# Designing a minibinder against a bacilliredoxin

The target was bacilliredoxin BT9727_1990 from Bacillus thuringiensis subsp. konkukian: MSNAYEEYMRQMVIPMRQELVRSGFEELTTEEAVTEFMENTTGTTLVVVNSVCGCAAGLARPSAGQAVVRAEKQPDHLVTVFAGQDKDATAKMREYFGEIPPSSPSMALLKGKEVVHFIHRHEIEGATMDEIITNLEQAFEKNC

The starting design was a minibinder of 75 residues: DNAHLYKLAKKALEKMIKEGKGDRIMEFIFAFHDFMKKAGGKTIPEKTFEEIVDRFLNGEIDEDQLEDEFEKSAQ

Co-folded model of the target and the binder:
């Protein structure tokens, strides 16, 4: 039996996923994908924890996209997990964030498996796009 | 019967609008929907539901944790 409402909700998030993919982010949609990526990667990684919230739409996604295009130094890898949608992937990725409390949207810059910079939801909500982009660019300059 | 849970969800949405937390509405809708798929006829006491929503709106828990708290509290 078709679940038309479930399909409608899945379709609603596709543009939110595509926005990051078009900016160069790889979606990690399963726990296994996160584990495989994190256990086999070297160098620097920017992780965007995506969300359906208004501050992800207005701030987190567009800021991350612009920062990675503009920056002179860039992370070696760009990945995203979607809080509330790809729950197992999100939970697994958060295991690599250690004691940092869950936060969505949020952004983590890692060297290997070590978080070297983190931007919490409240830091996104309280900022302008330019402030978030500058924050990311400075983190990239310092760590990448 | 799911009528009690939908009444609680309506109150939560009204609270979000009243408190200027409209940007949290989609997170809530998706988390509540996912919970309802698993509820199996269970419900949540009104006070417990409101406390979980308050923790979400205060930034203490995100949308994944919101769903988990609803699931843990369902009876």
């Amino acid at each position: 039996m078709s679940n038309a409402y479930e399909e409608y909700m899945r379709q609603m998030v596709i543009p939110m996923r595509q926005e990051l993919v078009r900016s160069g982010f790889e979606e990690l949609t399963t726990e296994e994908a996160v584990t495989e990526f994190m256990e086999n990667t070297t160098g620097t990684t920017l992780v965007v924890v995506n969300s359906v919230c208004g501050c992800a739409a207005g701030l987190a996604r567009p800021s991350a996209g612009q920062a990675v295009v503009r920056a002179e130094k860039q992370p070696d890898h760009l990945v995203t997990v979607f809080a509330g949608q790809d729950k197992d992937a999100t939970a697994k990725m958060r295991e690599y964030f250690g004691e940092i409390p869950p936060s969505s949207p949020s952004m983590a810059l890692l060297k290997g498996k070590e978080v070297v910079h983190f931007i919490h939801r409240h830091e996104i909500e309280g900022a302008t796009m330019d402030e978030i982009i500058t924050n990311l660019e400075q983190a990239f300059e310092k760590n990448c | 019967d799911n009528a009690h849970l939908y009444k609680l969800a309506k109150k939560a949405l009204e609270k979000m609008i009243k408190e200027g937390k409209g940007d949290r509405i989609m997170e809530f809708i998706f988390a509540f929907h996912d919970f309802m798929k698993k509820a199996g006829g269970k419900t949540i006491p009104e006070k417990t539901f409101e406390e979980i929503v308050d923790r979400f709106l205060n930034g203490e828990i995100d949308e994944d944790q919101l769903e988990d708290e609803f699931e843990k509290s369902a009876q």

The site on the target combined a largely nonpolar patch, formed by M9, M12, V13 and M16 on a helix and V52 and C53 on a loop, with more polar surroundings. These included the target's acidic E6 and E125, its basic K87, R94 and R121, and its loops around G84 and S104. The binder laid helix 2 across the patch, while helix 4 and the loop before it met the region around target K87 and R94.

All structures and binding outcomes described here were computed rather than measured. Each round made one or more substitutions in the best design so far, called the parent sequence.

Round 1. F30T replaced a phenylalanine on binder helix 2 that rested against target M9, V13, V52 and Q85. Predicted affinity decreased sharply, and the parent sequence was kept. The variant could not be placed on the target with confidence. A small, polar threonine probably could not cover the nonpolar surface that the ring had occupied.

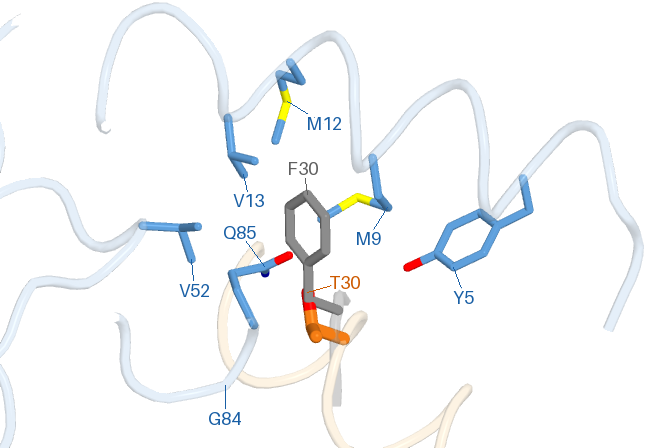
F30T near target M9, V13, V52 and Q85, with the old side chain in gray, the new one in orange and target residues in blue. Throughout, dashed lines are the polar contacts of just the one model drawn; the description keeps to bonds found in a majority of the models.

Round 2. K11R exchanged one basic residue for another on binder helix 1, where the lysine had no consistent contact with the target. The variant ranked higher and became the parent sequence. The arginine made no lasting contact either, although binder D23 now packed against target G54. The contacts did not clearly explain the gain.

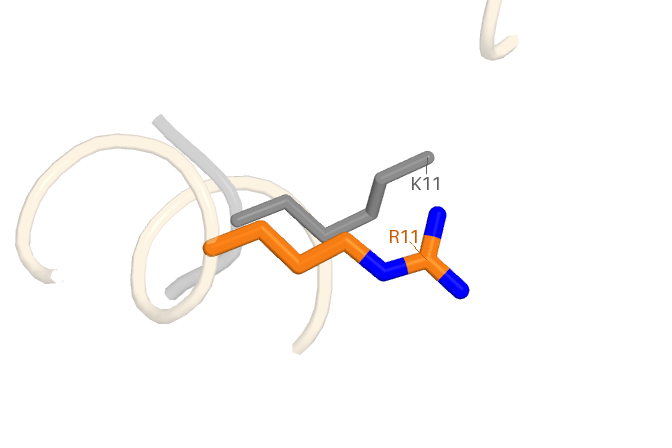
K11R, with no target residue near enough to be drawn.

Round 3. D23N removed a charge from binder helix 2. The aspartate had touched target G54, hydrogen-bonded to it backbone to backbone, and formed a salt bridge with target R121 while lying near the like-charged E125. Predicted affinity was essentially unchanged, so the substitution was not kept. The asparagine preserved the backbone bond and hydrogen-bonded to target E125, and binder H33 reached target M1. Relief of repulsion may have offset the lost salt bridge.

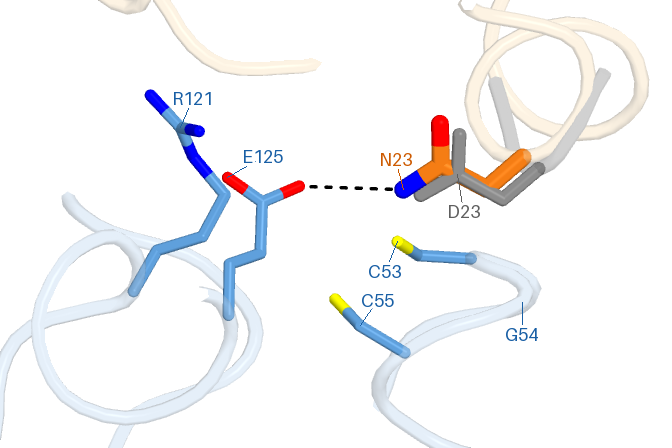
D23N beside target G54, R121 and E125.

Round 4. D64S shortened a residue on binder helix 4 that touched target A83, hydrogen-bonded to the backbone of target G84 and paired with target R94. The variant was far inferior by the score and was dropped. No reliable model of the complex emerged. Serine may have been too short to span this polar part of the site.

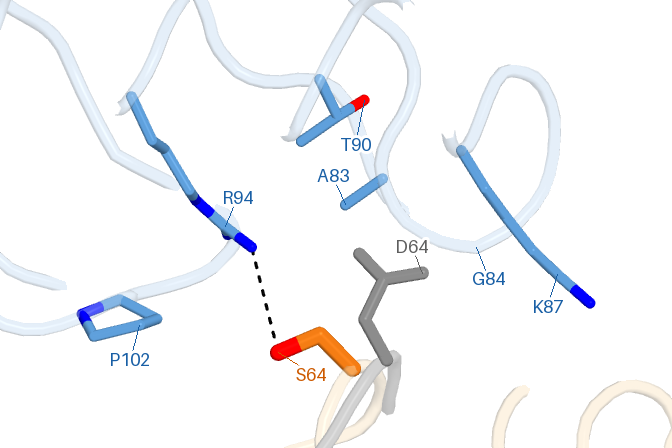
D64S among target A83, G84, K87 and R94.

Round 5. M26I, D62N and E67Q were made together. On helix 2, binder M26 had lain against target M16 and V52. Binder loop residue D62 had bonded to target R94 and S104, and E67 on helix 4 had formed a salt bridge with target K87. The combination ranked far lower and was discarded. Its placement on the target was uncertain. Neutralizing acids that faced basic residues and adding a branched side chain could each have hurt, but their effects could not be separated.

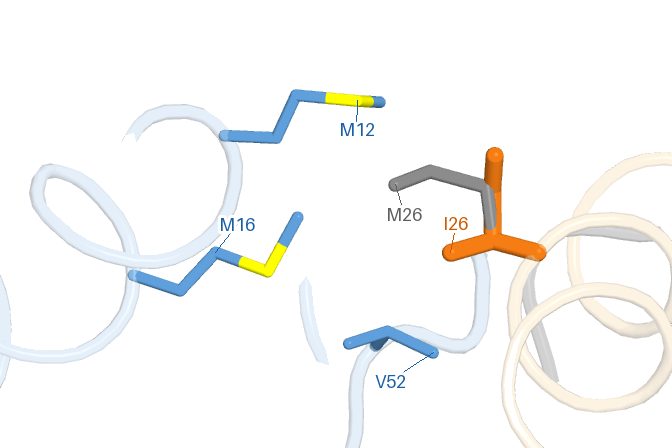
M26I near target M12, M16 and V52, with the variant overlaid on the parent's pose.

Round 6. E27V replaced a glutamate on binder helix 2 that lay against target V52 and C53 and formed a salt bridge with target R121. The substitution was predicted to boost binding and entered the parent sequence. Valine kept the packing without the salt bridge. Binder D23 also lost its pairing with target R121, while binder D62 gained contacts along target P102 to S104. A nonpolar side chain probably suited target V52 and C53 better, since partly burying a charge is costly.

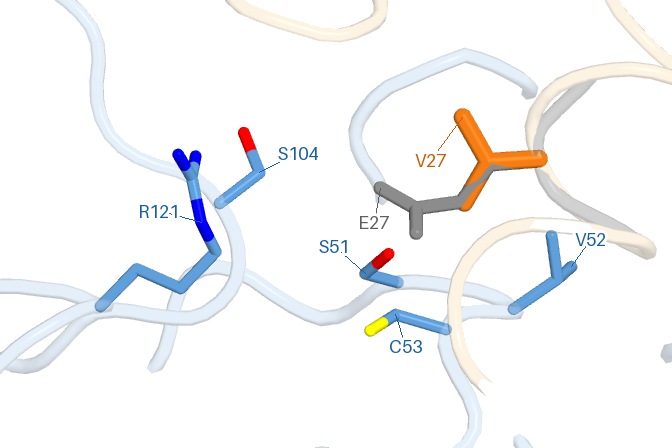
E27V facing target V52, C53 and R121.

Round 7. D23N, V27E and K37P all altered binder helix 2. The aspartate had contacted target G54, the valine target V52 and C53, and the lysine had formed a salt bridge with target E6. Predicted affinity decreased greatly, and the parent sequence stood. Binder N23 bonded to target E125 and binder E27 regained target R121, but the proline made no stable contact. This variant was that of round 3 plus K37P, which suggested that proline added to the cost of restoring glutamate, perhaps by removing a salt bridge and straining the helix.

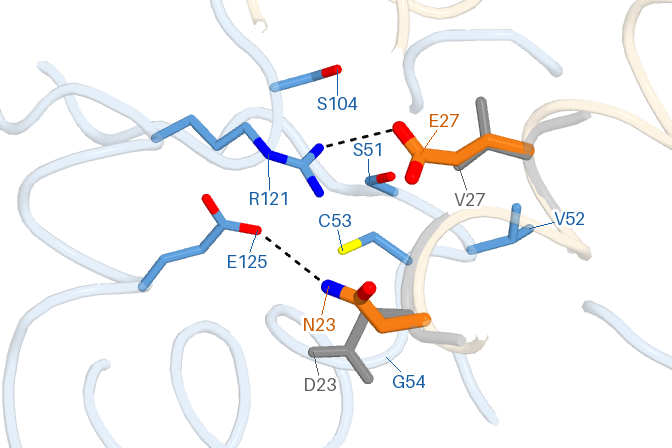
V27E and D23N near target V52, C53, G54, R121 and E125.

Round 8. D23N was tried alone again, now alongside binder V27, where the aspartate contacted only target G54. The ranking hardly moved, and the substitution was left out. Asparagine retained those contacts and added a hydrogen bond to target E125. The position probably tolerated either residue because its bond to target G54 used the backbone.

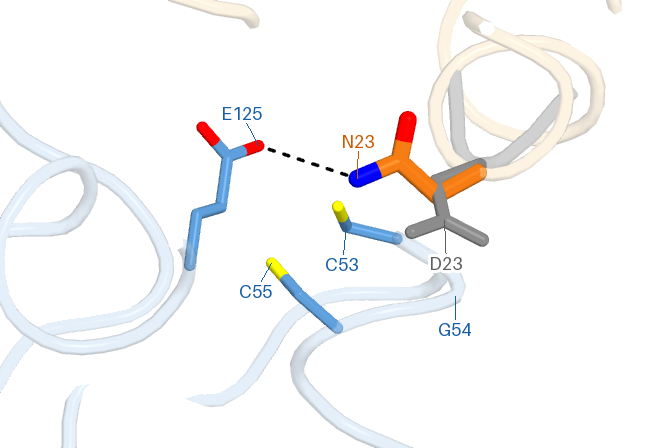
D23N with target C53, G54, C55 and E125.

Round 9. R24D, D62S and D64H were combined. Binder R24, on helix 2, had touched target C53 and R121. Binder D62 and D64 had both paired with target R94, besides contacting the target loops at S104 and G84, respectively. By the score this variant was much inferior, and it was set aside. It had no dependable bound arrangement. Losing both acidic partners of target R94 was a plausible cause, though no single substitution could be blamed.

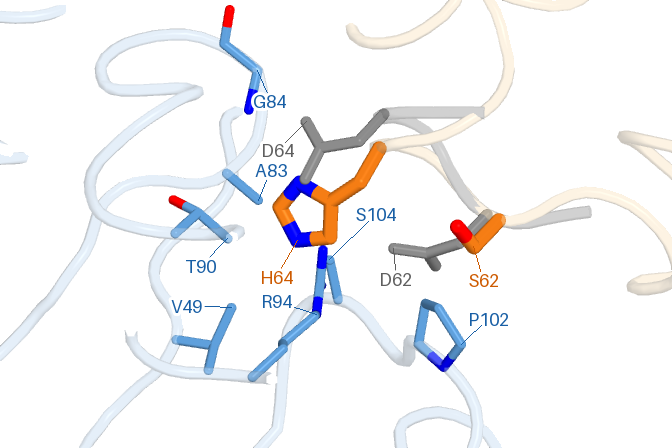
D62S and D64H near target G84, R94 and S104, with the variant overlaid on the parent's pose.

Round 10. G22S added a small side chain on binder helix 2, at a glycine with no persistent target contact. Predicted affinity stayed about level, and glycine was retained. Serine did not engage the target either, which probably explained the indifference, although binder H33 gained a hydrogen bond to target E6.

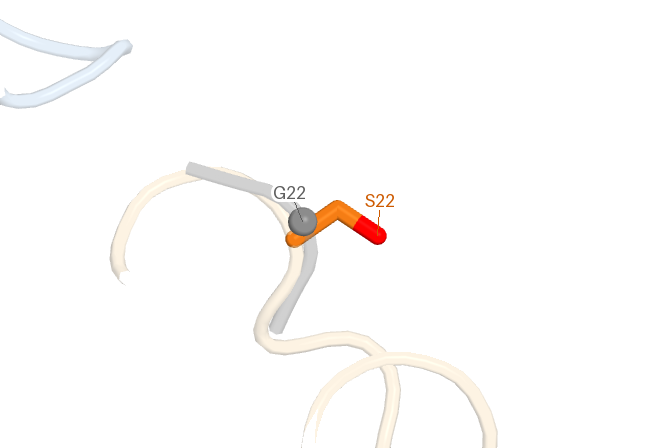
G22S, with no target residue within drawing distance.

Round 11. E67M replaced the glutamate on binder helix 4 that paired with target K87. This was predicted to diminish binding severely and was not carried forward. Methionine lay against target G84 and K87, and binder D62 lost its packing with target P102 and S103. Nonpolar contact apparently could not stand in for a negative charge beside the lysine.

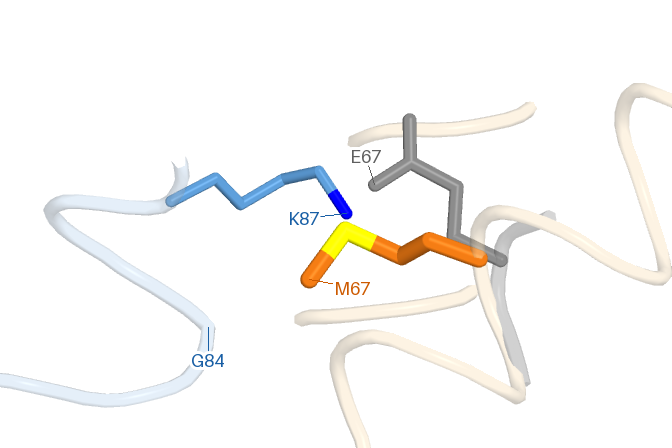
E67M next to target G84 and K87.

Round 12. D23N, R24Y and V27M changed neighbouring positions on binder helix 2. The aspartate had contacted target G54, the arginine target C53 and the like-charged R121, and the valine target V52 and C53. Predicted affinity increased, and all three substitutions entered the parent sequence. Binder N23 and M27 kept their predecessors' contacts, while Y24 lay against target C53, R121 and E125 and hydrogen-bonded to the last. Since D23N alone had been neutral, the gain probably involved Y24, M27 or both. Tyrosine removed a repulsion between positive charges, and methionine may have fitted the nonpolar surface more closely.

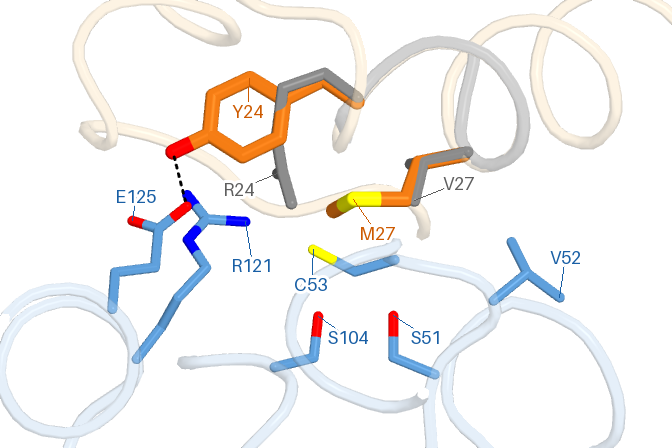
R24Y and V27M near target V52, C53, R121 and E125.

Round 13. H33N, D34S and K37P altered the later turns of binder helix 2. The histidine had rested on target Y5, E6 and M9, while the aspartate and lysine had formed salt bridges with target K87 and E6, respectively. The variant ranked much lower and was dropped. Binder N33 contacted only target Y5, and S34 and P37 had no regular partners, although binder D64 and D68 picked up target K87. Lost packing, lost salt bridges and a proline in the helix could all have contributed.

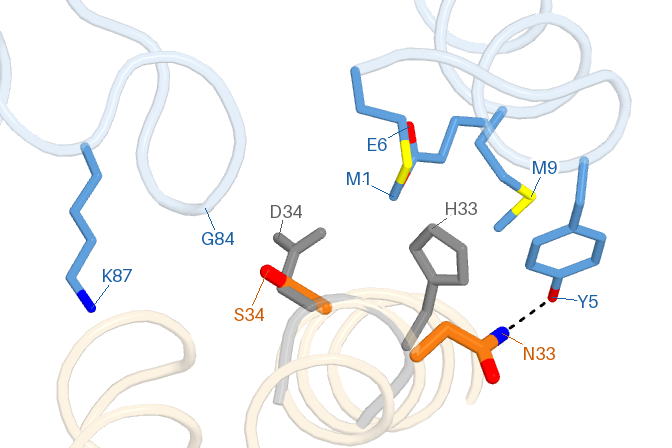
H33N and D34S near target Y5, E6, M9 and K87.

Round 14. E63Q neutralized a residue on binder helix 4 that hydrogen-bonded to target S51 and S104 and touched target A83. The result was comparable by the score, so the parent sequence remained. Glutamine gave up those contacts and touched target G84, while binder D62 gained contacts along target P102 to S104. These may have compensated, or the original hydrogen bonds may have been worth little more than bonds to water.

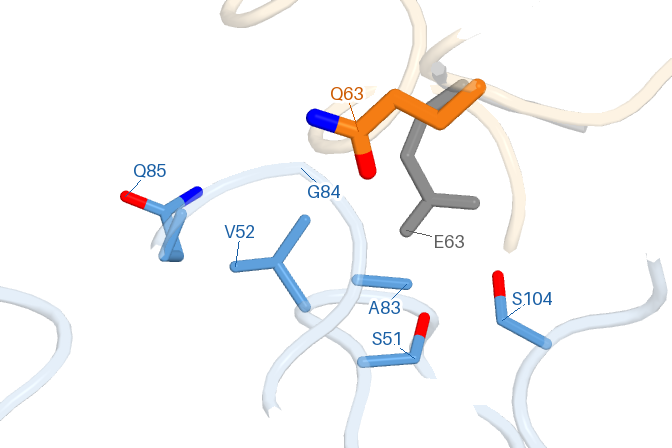
E63Q among target S51, A83, G84 and S104.

Round 15. F30H put a different ring in place of the binder phenylalanine, which now contacted target M9, M12, V13, V52 and Q85. A large decrease in predicted affinity followed, and phenylalanine stayed. Histidine hydrogen-bonded to target Y5 and the backbone of target G84, but of the former partners it kept only M9. Together with F30T, this suggested that the patch needed nonpolar bulk, which new hydrogen bonds did not replace.

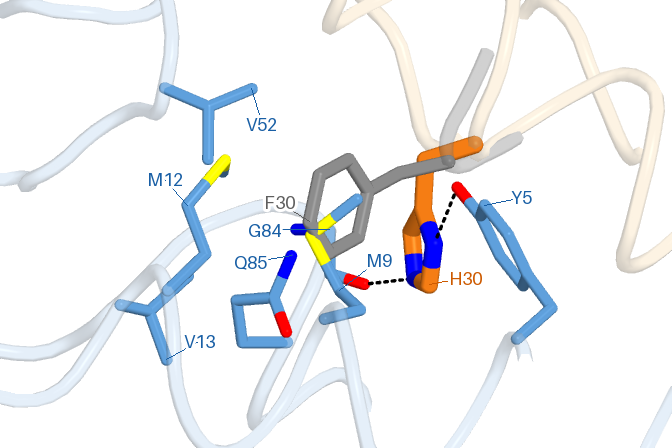
F30H with target Y5, M9, M12, V13, V52, G84 and Q85.

Round 16. D62Q lengthened and neutralized the binder loop residue that formed a salt bridge with target R94. The variant ranked lower and was not adopted. Glutamine touched target P102 instead, binder Q65 lost its contact with that proline, and binder Y24 lost target E125. The missing charge pair was a likely cause, possibly along with a small shift across the interface.

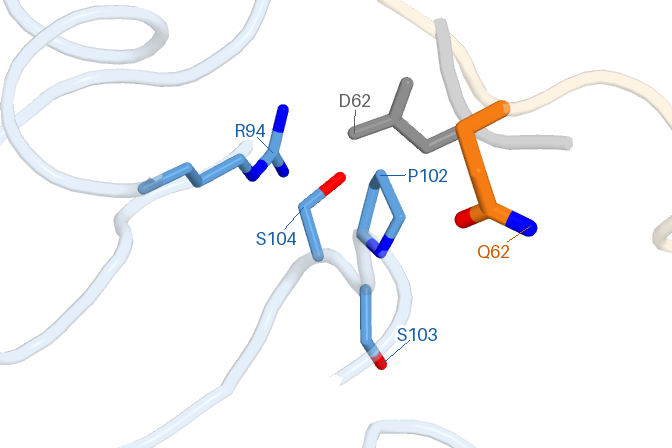
D62Q near target R94, P102, S103 and S104.

Round 17. D64Q replaced the aspartate on binder helix 4 that contacted target A83, R94 and the G84 backbone. Predicted binding was about the same, and the parent sequence was kept. Glutamine lost the salt bridge but hydrogen-bonded to the backbones of target G84 and K87 and packed against target K87 and T90. Binder D62 also gained a hydrogen bond to target S104. Set beside D64S, this suggested that reach and hydrogen bonding mattered more here than charge.

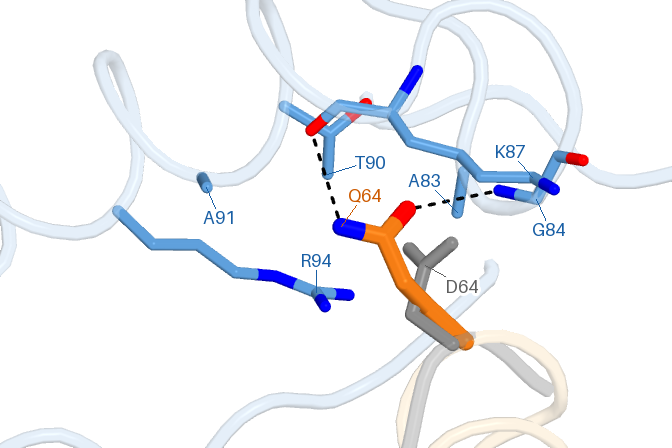
D64Q among target G84, K87, T90 and R94.

The best design was the one from round 12. It carried K11R, D23N, R24Y and E27M relative to the start, ranked far higher than the start, and had a confidently predicted interface.

Its sequence was: DNAHLYKLAKRALEKMIKEGKGNYIMMFIFAFHDFMKKAGGKTIPEKTFEEIVDRFLNGEIDEDQLEDEFEKSAQ

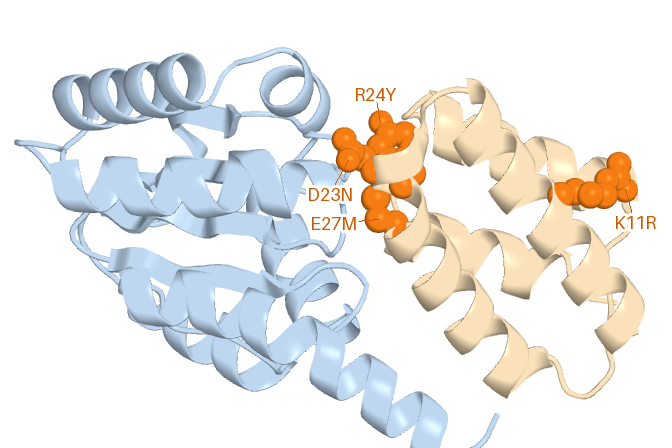
The whole final complex, with the target in pale blue, the binder in pale orange and side chains that differ from the start as orange spheres.

Overall, the predictions favored a nonpolar centre on binder helix 2. Binder F30 covered the patch around target M9, M12, V13 and V52, flanked by M26, which was never changed alone. At binder position 27, facing target V52 and C53, valine was preferred to glutamate. The best design had methionine there and a tyrosine at position 24 beside target R121 and E125, though their contributions were not separated. Binder position 23 bonded to target G54 through its backbone and accepted aspartate or asparagine. Arginine was favored at binder position 11 for no evident structural reason.

Around that centre, the predictions favored acids at binder positions 62 and 67, opposite target R94 and K87. Binder position 64 appeared to need a polar side chain able to reach the target G84 backbone, either aspartate or glutamine, while position 63 accepted glutamate or glutamine. Binder H33, D34 and K37 seemed worth keeping, on the evidence of combined substitutions only. The changes to avoid were a smaller or more polar residue at binder position 30, serine at 64, loss of the negative charge at 62 or 67, and probably proline within helix 2.